# Swapping residues in a nanobody against a GNAT family acetyltransferase

The target was a GNAT family acetyltransferase from Paenibacillaceae, possibly just one domain of it.

Target sequence: MSWDVIYDKEKPCPCGVGTYREVYEMDDWNRTRENVTMSCLDCREKYVKKWFYKPDGEEYWRWVLKEVK

Starting nanobody, numbered sequentially along the chain: QVQLVESGGGSVQAGGSLRLSCAASGNTFNLYKMGWFRQAPGKEREGVAALRVDYGNTYYADSVKGRFTVSLDNAKNTVYLQMNSLKPEDTALYYCAAVQIIYDYHLDERIVYFYWGQGTQVTVSA

Co-folded model of the target and the binder:
Amino acid sequence: MSWDVIYDKEKPCPCGVGTYREVYEMDDWNRTRENVTMSCLDCREKYVKKWFYKPDGEEYWRWVLKEVK
Amino acid sequence: QVQLVESGGGSVQAGGSLRLSCAASGNTFNLYKMGWFRQAPGKEREGVAALRVDYGNTYYADSVKGRFTVSLDNAKNTVYLQMNSLKPEDTALYYCAAVQIIYDYHLDERIVYFYWGQGTQVTVSA
């Protein structure tokens, strides 16, 4: 049993100064997992990953500002 | 869109052999992986064998290693499962599965599609 990397990209973070890394993996039996790492320290403090769902059941995520008291 | 059609299922005595086929048709561009799953009554579906289309790497469930062989005819987009030394516990509905990955480097995105065949029954008598 092993996990193959099928997508590995560094992308601009929300503030545009740094990056985050998105890694998508698949095992022998088509199970999947995603690992998203925010390297920009400022964005790590300010943003969280949030999942959204389209009417057809398709899912996606975005960086969303953390709620402030 | 990819269509998968299985064939080759049937009934056989324990110790016998069967060869399953799965033909892929339609937009088979960027097929990443093809393979076989099975589901017996009252059990969860399990992986049996899989093959990476690009490199030809193969993977097997422990229960079928040494008895089953997965192979691919790239020219026909057809994957095979040769099943030897069949046992009653191999009785199940066998499904072909395929994975297609479309990369869009301009949008820095990927889309993963999973396809399943209708299944073909394999019955192994004691």

None of these binders was made or assayed, so every structure and binding effect is a prediction.

## 1. Y103->T and Y105->T

In the binder's CDR3, Y103 lay against target Y7 and hydrogen-bonded to the backbone of target I6, while Y105 had no lasting contact. The prediction for the double swap was a probably worse binder.

No reliable bound arrangement emerged. The rings may have supported the interface or the loop itself, but their roles could not be separated. The starting sequence remained the template, meaning the best design so far.

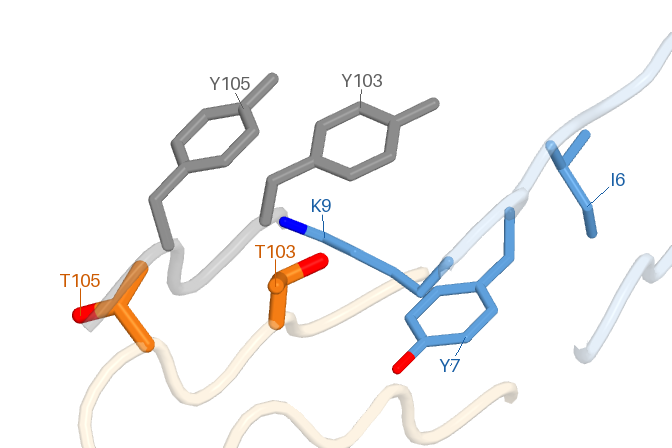
Y103->T and Y105->T near target I6, Y7 and K9, with old side chains gray, new ones orange and target residues blue. Each close-up shows one of several predicted models, with close polar atoms joined by dashes; a bond that most other predictions lack is treated as absent in the text.

## 2. Y59->S and R110->W

Y59 in CDR2 rested on target D28, and R110 in CDR3 touched target Y7 and Y24 while forming a salt bridge with E22. This variant was predicted to bind more tightly than the template.

S59 stayed against target D28 and added a hydrogen bond, while W110 kept only target Y7. Binder D108 traded its backbone hydrogen bond to target Y7 for one to K9, and binder Y103 lost its bond to target I6. These mixed changes did not clearly explain the gain. Both swaps were carried forward.

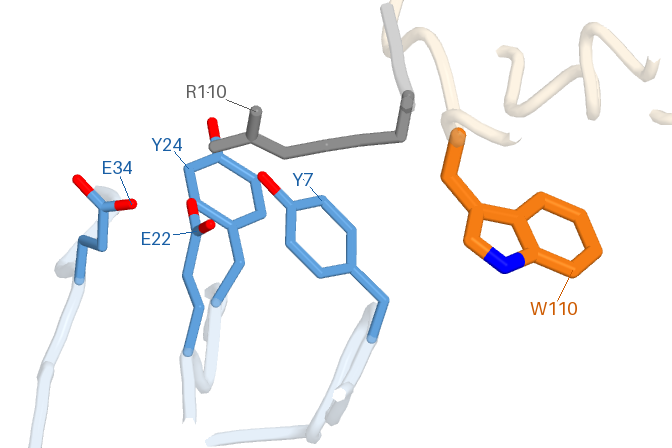
R110->W beside target Y7, E22, Y24 and E34.

## 3. Y32->H, S59->G, I101->P and F114->L

Y32 in CDR1 hydrogen-bonded to target D4 and shared target I6 with CDR3's I101. S59 bonded to target D28, and F114 in CDR3 covered target M26 and N30. With these swaps in place, the binder was expected to bind far worse.

It could not be placed with confidence. Proline may have distorted CDR3, or the smaller side chains may have left gaps, but no single swap could be blamed.

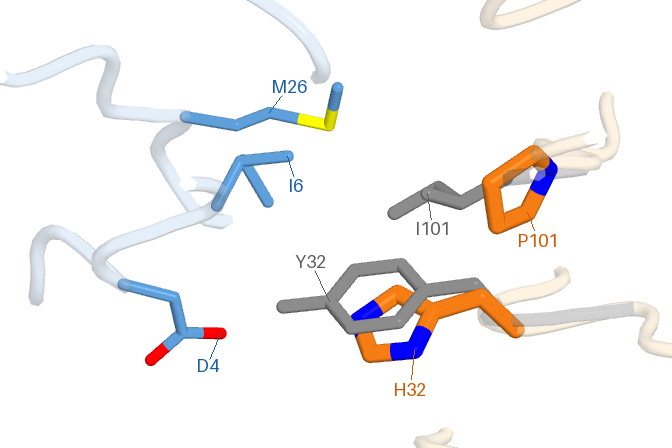
Y32->H and I101->P laid onto the template's pose, near target D4, I6 and M26.

## 4. A50->Q

A50 in CDR2 sat against target W29. Where it became glutamine, predicted affinity was roughly preserved.

Q50 met the same tryptophan, suggesting room for a longer side chain but no useful partner for its amide. The template kept alanine.

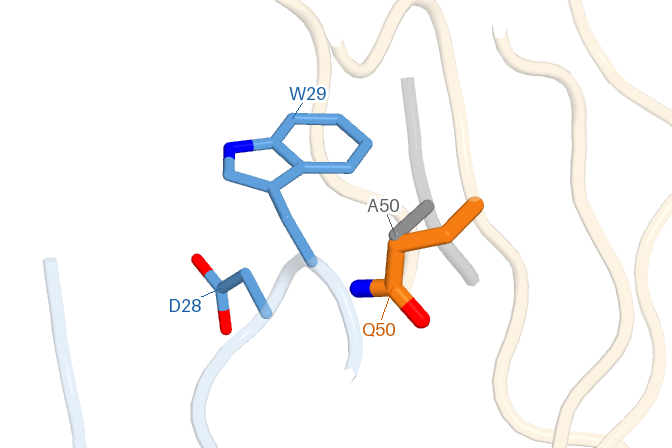
A50->Q beside target D28 and W29.

## 5. Y32->L and F114->T

Binder Y32 engaged target D4 and I6, and binder F114 lay over target M26 and N30. This design came out as probably a far worse binder.

No dependable complex was modelled. Leucine lacks tyrosine's hydroxyl and threonine covers much less methionine surface than a ring, so either loss could have mattered. Neither swap was kept.

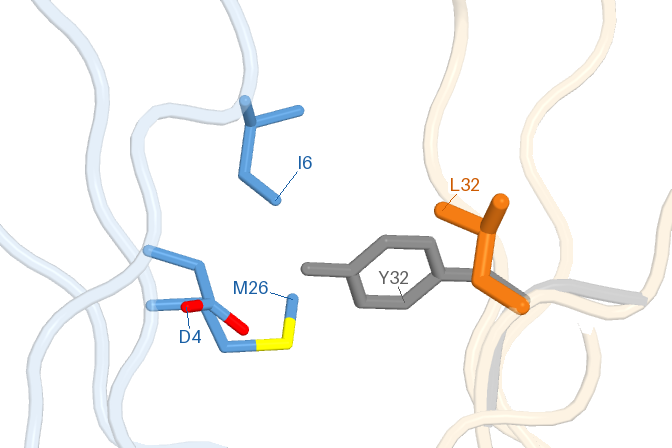
Y32->L laid onto the template's pose, near target D4, I6 and M26.

## 6. I101->L, H106->D, E109->R and W110->P

Within CDR3, I101 touched target I6, H106 had no steady partner, E109 paired with target K11, and W110 leaned on target Y7. The variant was computed to bind more tightly than the template.

L101 and P110 retained their positions' contacts, and D106 grazed target R62. R109 lay against target Y7 and formed a salt bridge with E22. Elsewhere, binder D104 paired with target K54, and binder L107 gained packing against target Y60 and a backbone hydrogen bond to K11. The loop seemed to have settled into a better fit, perhaps stiffened by proline, though the credit belonged to the set. All four swaps entered the template.

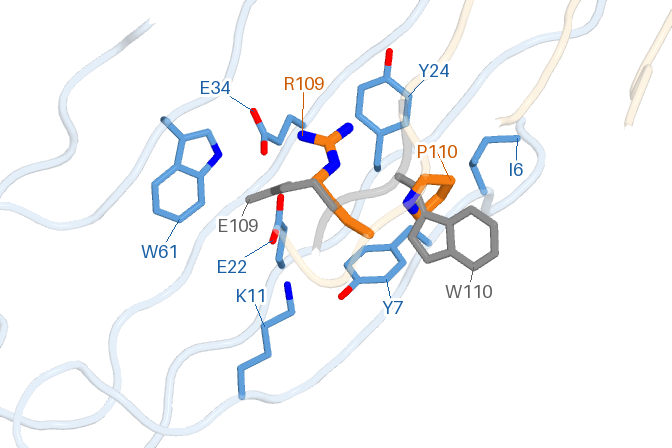
E109->R and W110->P near target Y7, K11, E22, Y24 and W61, with the old binder laid onto the new pose.

## 7. V99->R and L107->W

In CDR3, V99 rested on target M26, while L107 touched target Y60 and bonded through its backbone to target K11. With both swaps in place, modelled binding was far worse.

There was no trustworthy pose to inspect. A long, charged side chain may have suited the methionine poorly, or tryptophan may have crowded the loop. The template stood.

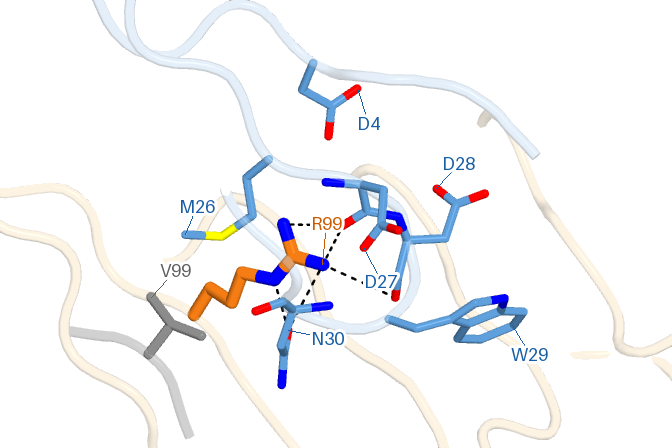
V99->R near target M26, D27, D28, W29 and N30.

## 8. R109->V

Binder R109 lay against target Y7 and paired with E22. Where valine replaced it, predicted affinity fell.

V109 only brushed target Y7 and K11. Binder L107 and Y113 lost their hydrogen bonds to target K11 and D56, although binder D108 gained a salt bridge with that lysine. Valine presumably lacked the reach and charge to engage the glutamate, and arginine stayed.

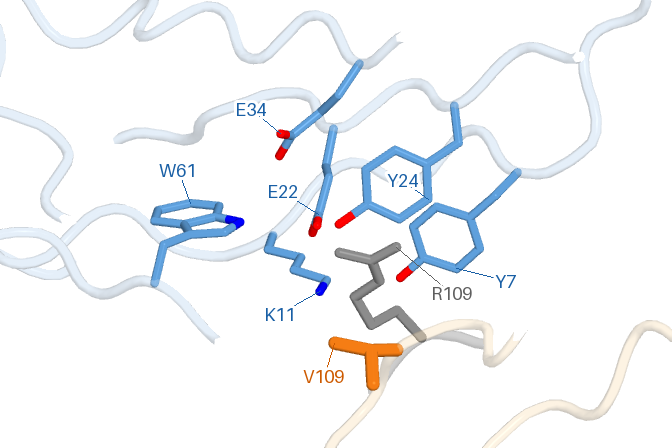
R109->V near target Y7, K11, E22 and Y24.

## 9. R52->G

R52 in CDR2 formed a salt bridge with target D4. The glycine design was, by prediction, probably a better binder.

G52 made no lasting contact, and binder Y32 also lost its hydrogen bond to target D4. Meanwhile, binder R109 gained packing and a hydrogen bond with target Y24, despite approaching the positive K11. Removing the bulky side chain may have let the binder shift in CDR3's favor, but the local contacts did not explain the gain. G52 joined the template.

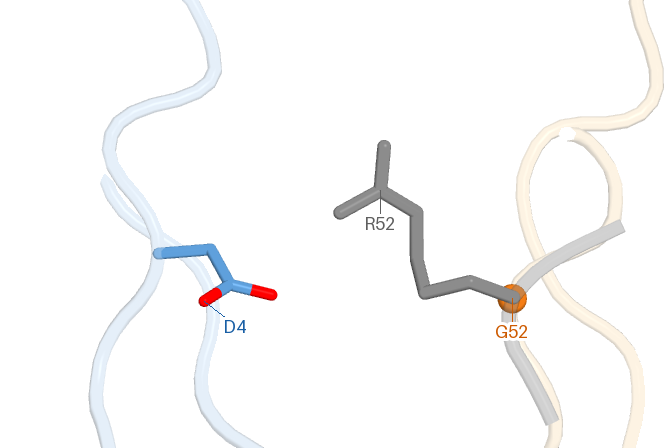
R52->G beside target D4.

## 10. R109->V with G52 present

Binder R109 now lay among target Y7, Y24 and W61, paired with E22, and hydrogen-bonded to Y24 and the W61 backbone. The valine variant was predicted to bind far less tightly than the template.

V109 made only glancing contacts, and binder L107 again lost its bond to target K11. The penalty probably exceeded the earlier one because arginine was doing more in this template. It was retained.

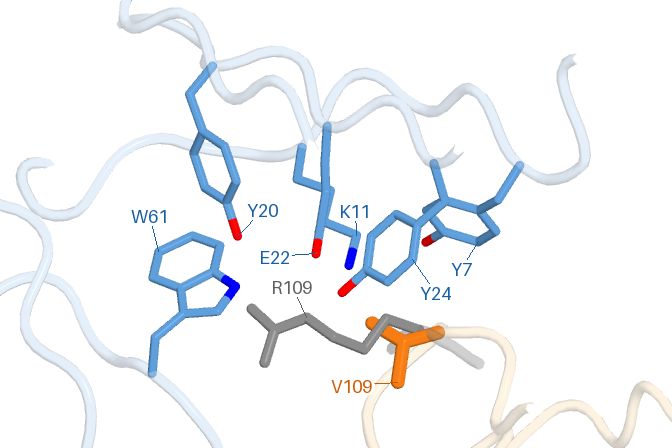
R109->V near target Y7, K11, Y20, E22, Y24 and W61.

## 11. Y113->I and F114->N

In CDR3, Y113 hydrogen-bonded to target D56 and rested on E58, while F114 covered target M26 and N30. With these swaps in place, the binder was expected to bind worse.

I113 had no steady partner and N114 merely skimmed target N30. Binder Y32 and V112 picked up contact with target M26, apparently too little to replace the rings. Both swaps were dropped.

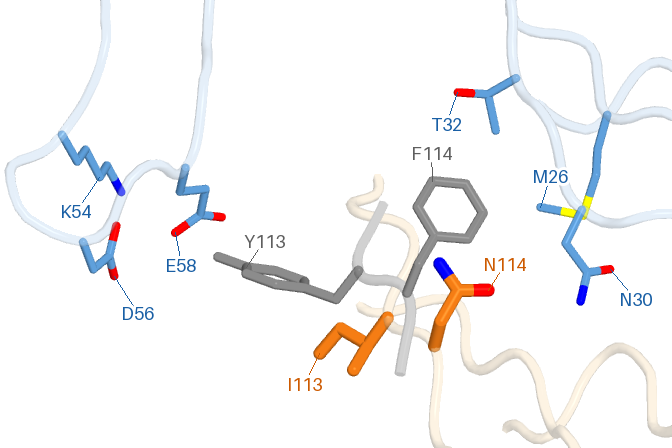
Y113->I and F114->N near target M26, N30, D56 and E58.

## 12. R109->Q

Binder R109 linked target E22 with the aromatic Y7, Y24 and W61. Where glutamine took over, computed affinity declined.

Q109 kept the packing and backbone hydrogen bond with target W61 but lost the other partners. A neutral amide seemed to do only part of arginine's job, so the template was unchanged.

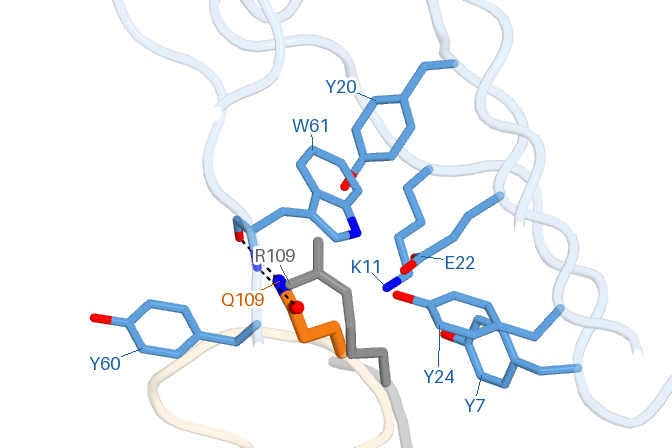
R109->Q near target Y7, E22, Y24 and W61.

## 13. Y113->W

Binder Y113 bonded to target D56 and lay against E58. Tryptophan was modelled as probably giving a worse binder.

W113 found no stable contact, and binder R109 lost its bond to the backbone of target W61. This lone swap suggested that aromatic character was not enough: tyrosine's hydroxyl, its size or both mattered. Y113 stayed.

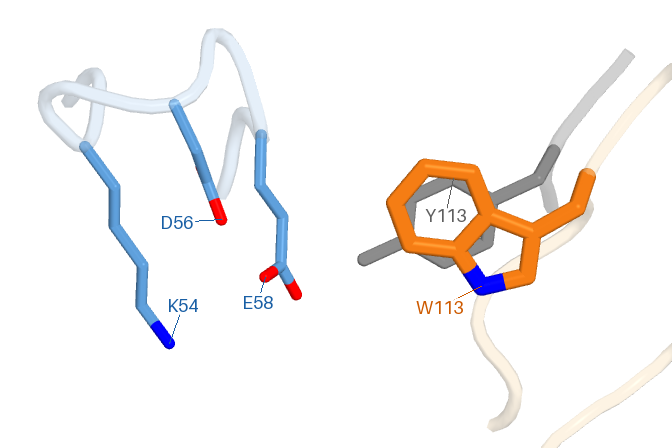
Y113->W beside target K54, D56 and E58.

## 14. V99->Y and Y113->L

Binder V99 touched target M26, and binder Y113 engaged target D56 and E58. This variant was predicted to bind far less tightly than the template.

Its placement was uncertain. Leucine could not supply tyrosine's hydrogen bond, and position 99 may have been too cramped for a large residue, as design 7 also hinted. Neither swap was adopted.

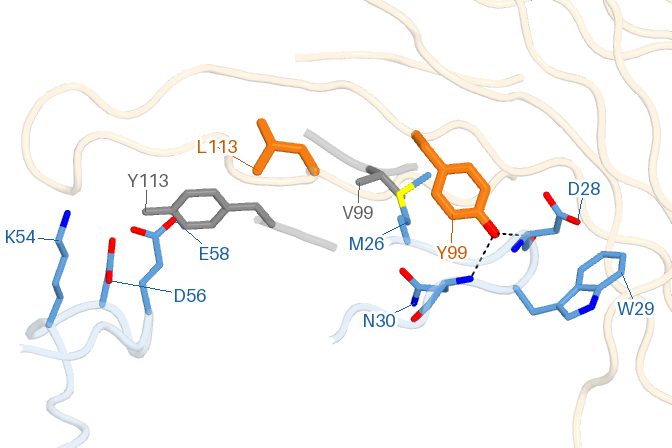
V99->Y and Y113->L near target M26, N30, D56 and E58.

## 15. S59->Y

Binder S59 touched target D28 and hydrogen-bonded to it. With the original tyrosine back in place, the binder was expected to bind about the same.

Y59 rested on target D28 without the hydrogen bond, and binder R109 added packing against target E22. The serine's bond therefore seemed dispensable in this setting, though the template kept S59.

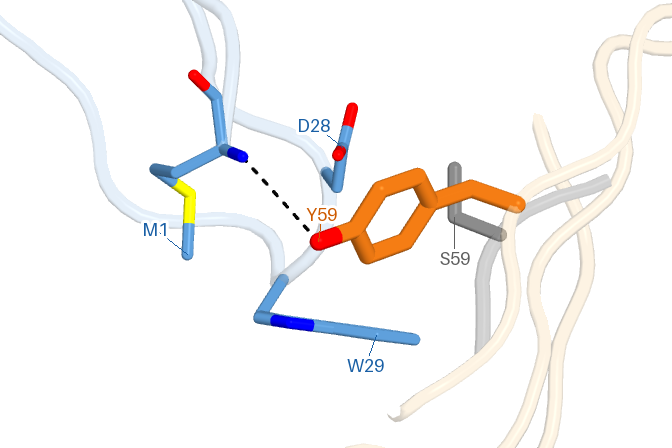
S59->Y near target M1, D28 and W29.

## 16. R109->I and V112->F

Binder R109 engaged target Y7, E22, Y24 and W61, whereas V112 in CDR3 only grazed target I6, M26 and E58. Where both were swapped, predicted affinity dropped steeply.

I109 touched target Y60 instead, and F112 settled against target I6, Y24 and M26. Binder L107 and D108 lost backbone hydrogen bonds to target K11 and Y7, respectively. The added hydrophobic contact apparently could not replace the polar network, and the swaps were discarded.

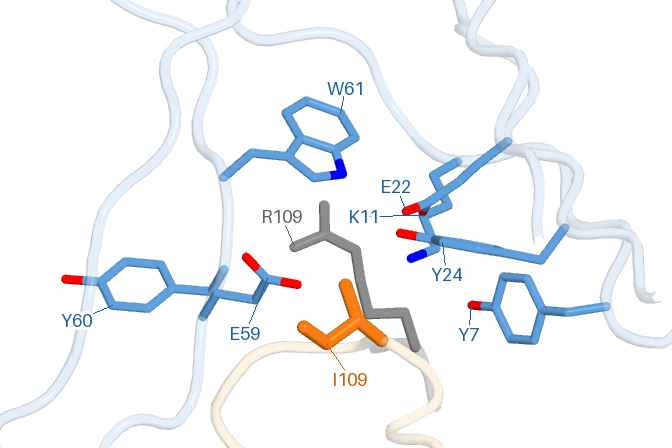
R109->I near target Y7, E22, Y24, Y60 and W61.

## The best design and what the target wanted

Design 9 was the best overall, carrying R52->G, Y59->S, I101->L, H106->D, E109->R and R110->P. It was predicted to bind far better than the start, with moderate confidence in its interface.

Final sequence: QVQLVESGGGSVQAGGSLRLSCAASGNTFNLYKMGWFRQAPGKEREGVAALGVDYGNTSYADSVKGRFTVSLDNAKNTVYLQMNSLKPEDTALYYCAAVQLIYDYDLDRPIVYFYWGQGTQVTVSA

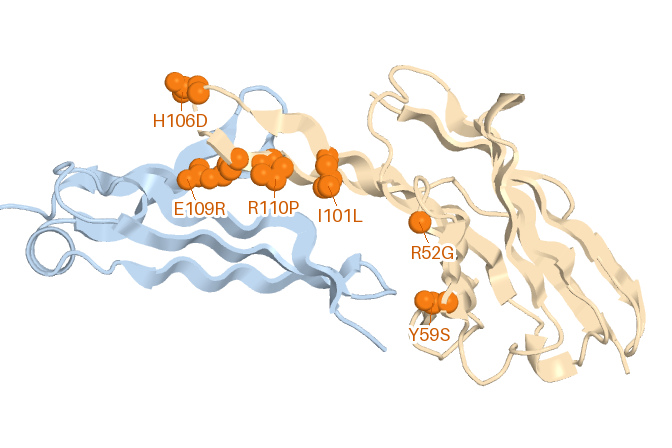
The whole final complex, with the target pale blue, the binder pale orange and side chains that differ from the start as orange spheres.

The predictions favored an interface led by CDR3. The clearest preferences were arginine at binder position 109, reaching target E22 among Y7, Y24 and W61, and tyrosine at 113, bonding to target D56. Binder D104, D106 and D108 complemented target K54, R62 and K9, while the backbone of binder residues 107 and 108 held target K11 and Y7, though these roles were never isolated.

Binder K33, bonded to target D27, D28 and N30, and framework F37, against target W29, were never varied. Combined swaps suggested keeping binder Y32 and F114 aromatic and V99 small and nonpolar, over the target's I6 and M26. Binder positions 50 and 59 tolerated some change, and 52 did better as glycine despite losing a salt bridge. The predictions disfavored shorter, uncharged residues at 109, replacing the tyrosine at 113 and, less certainly, adding bulk at 99 or stripping the rings from 103 and 105.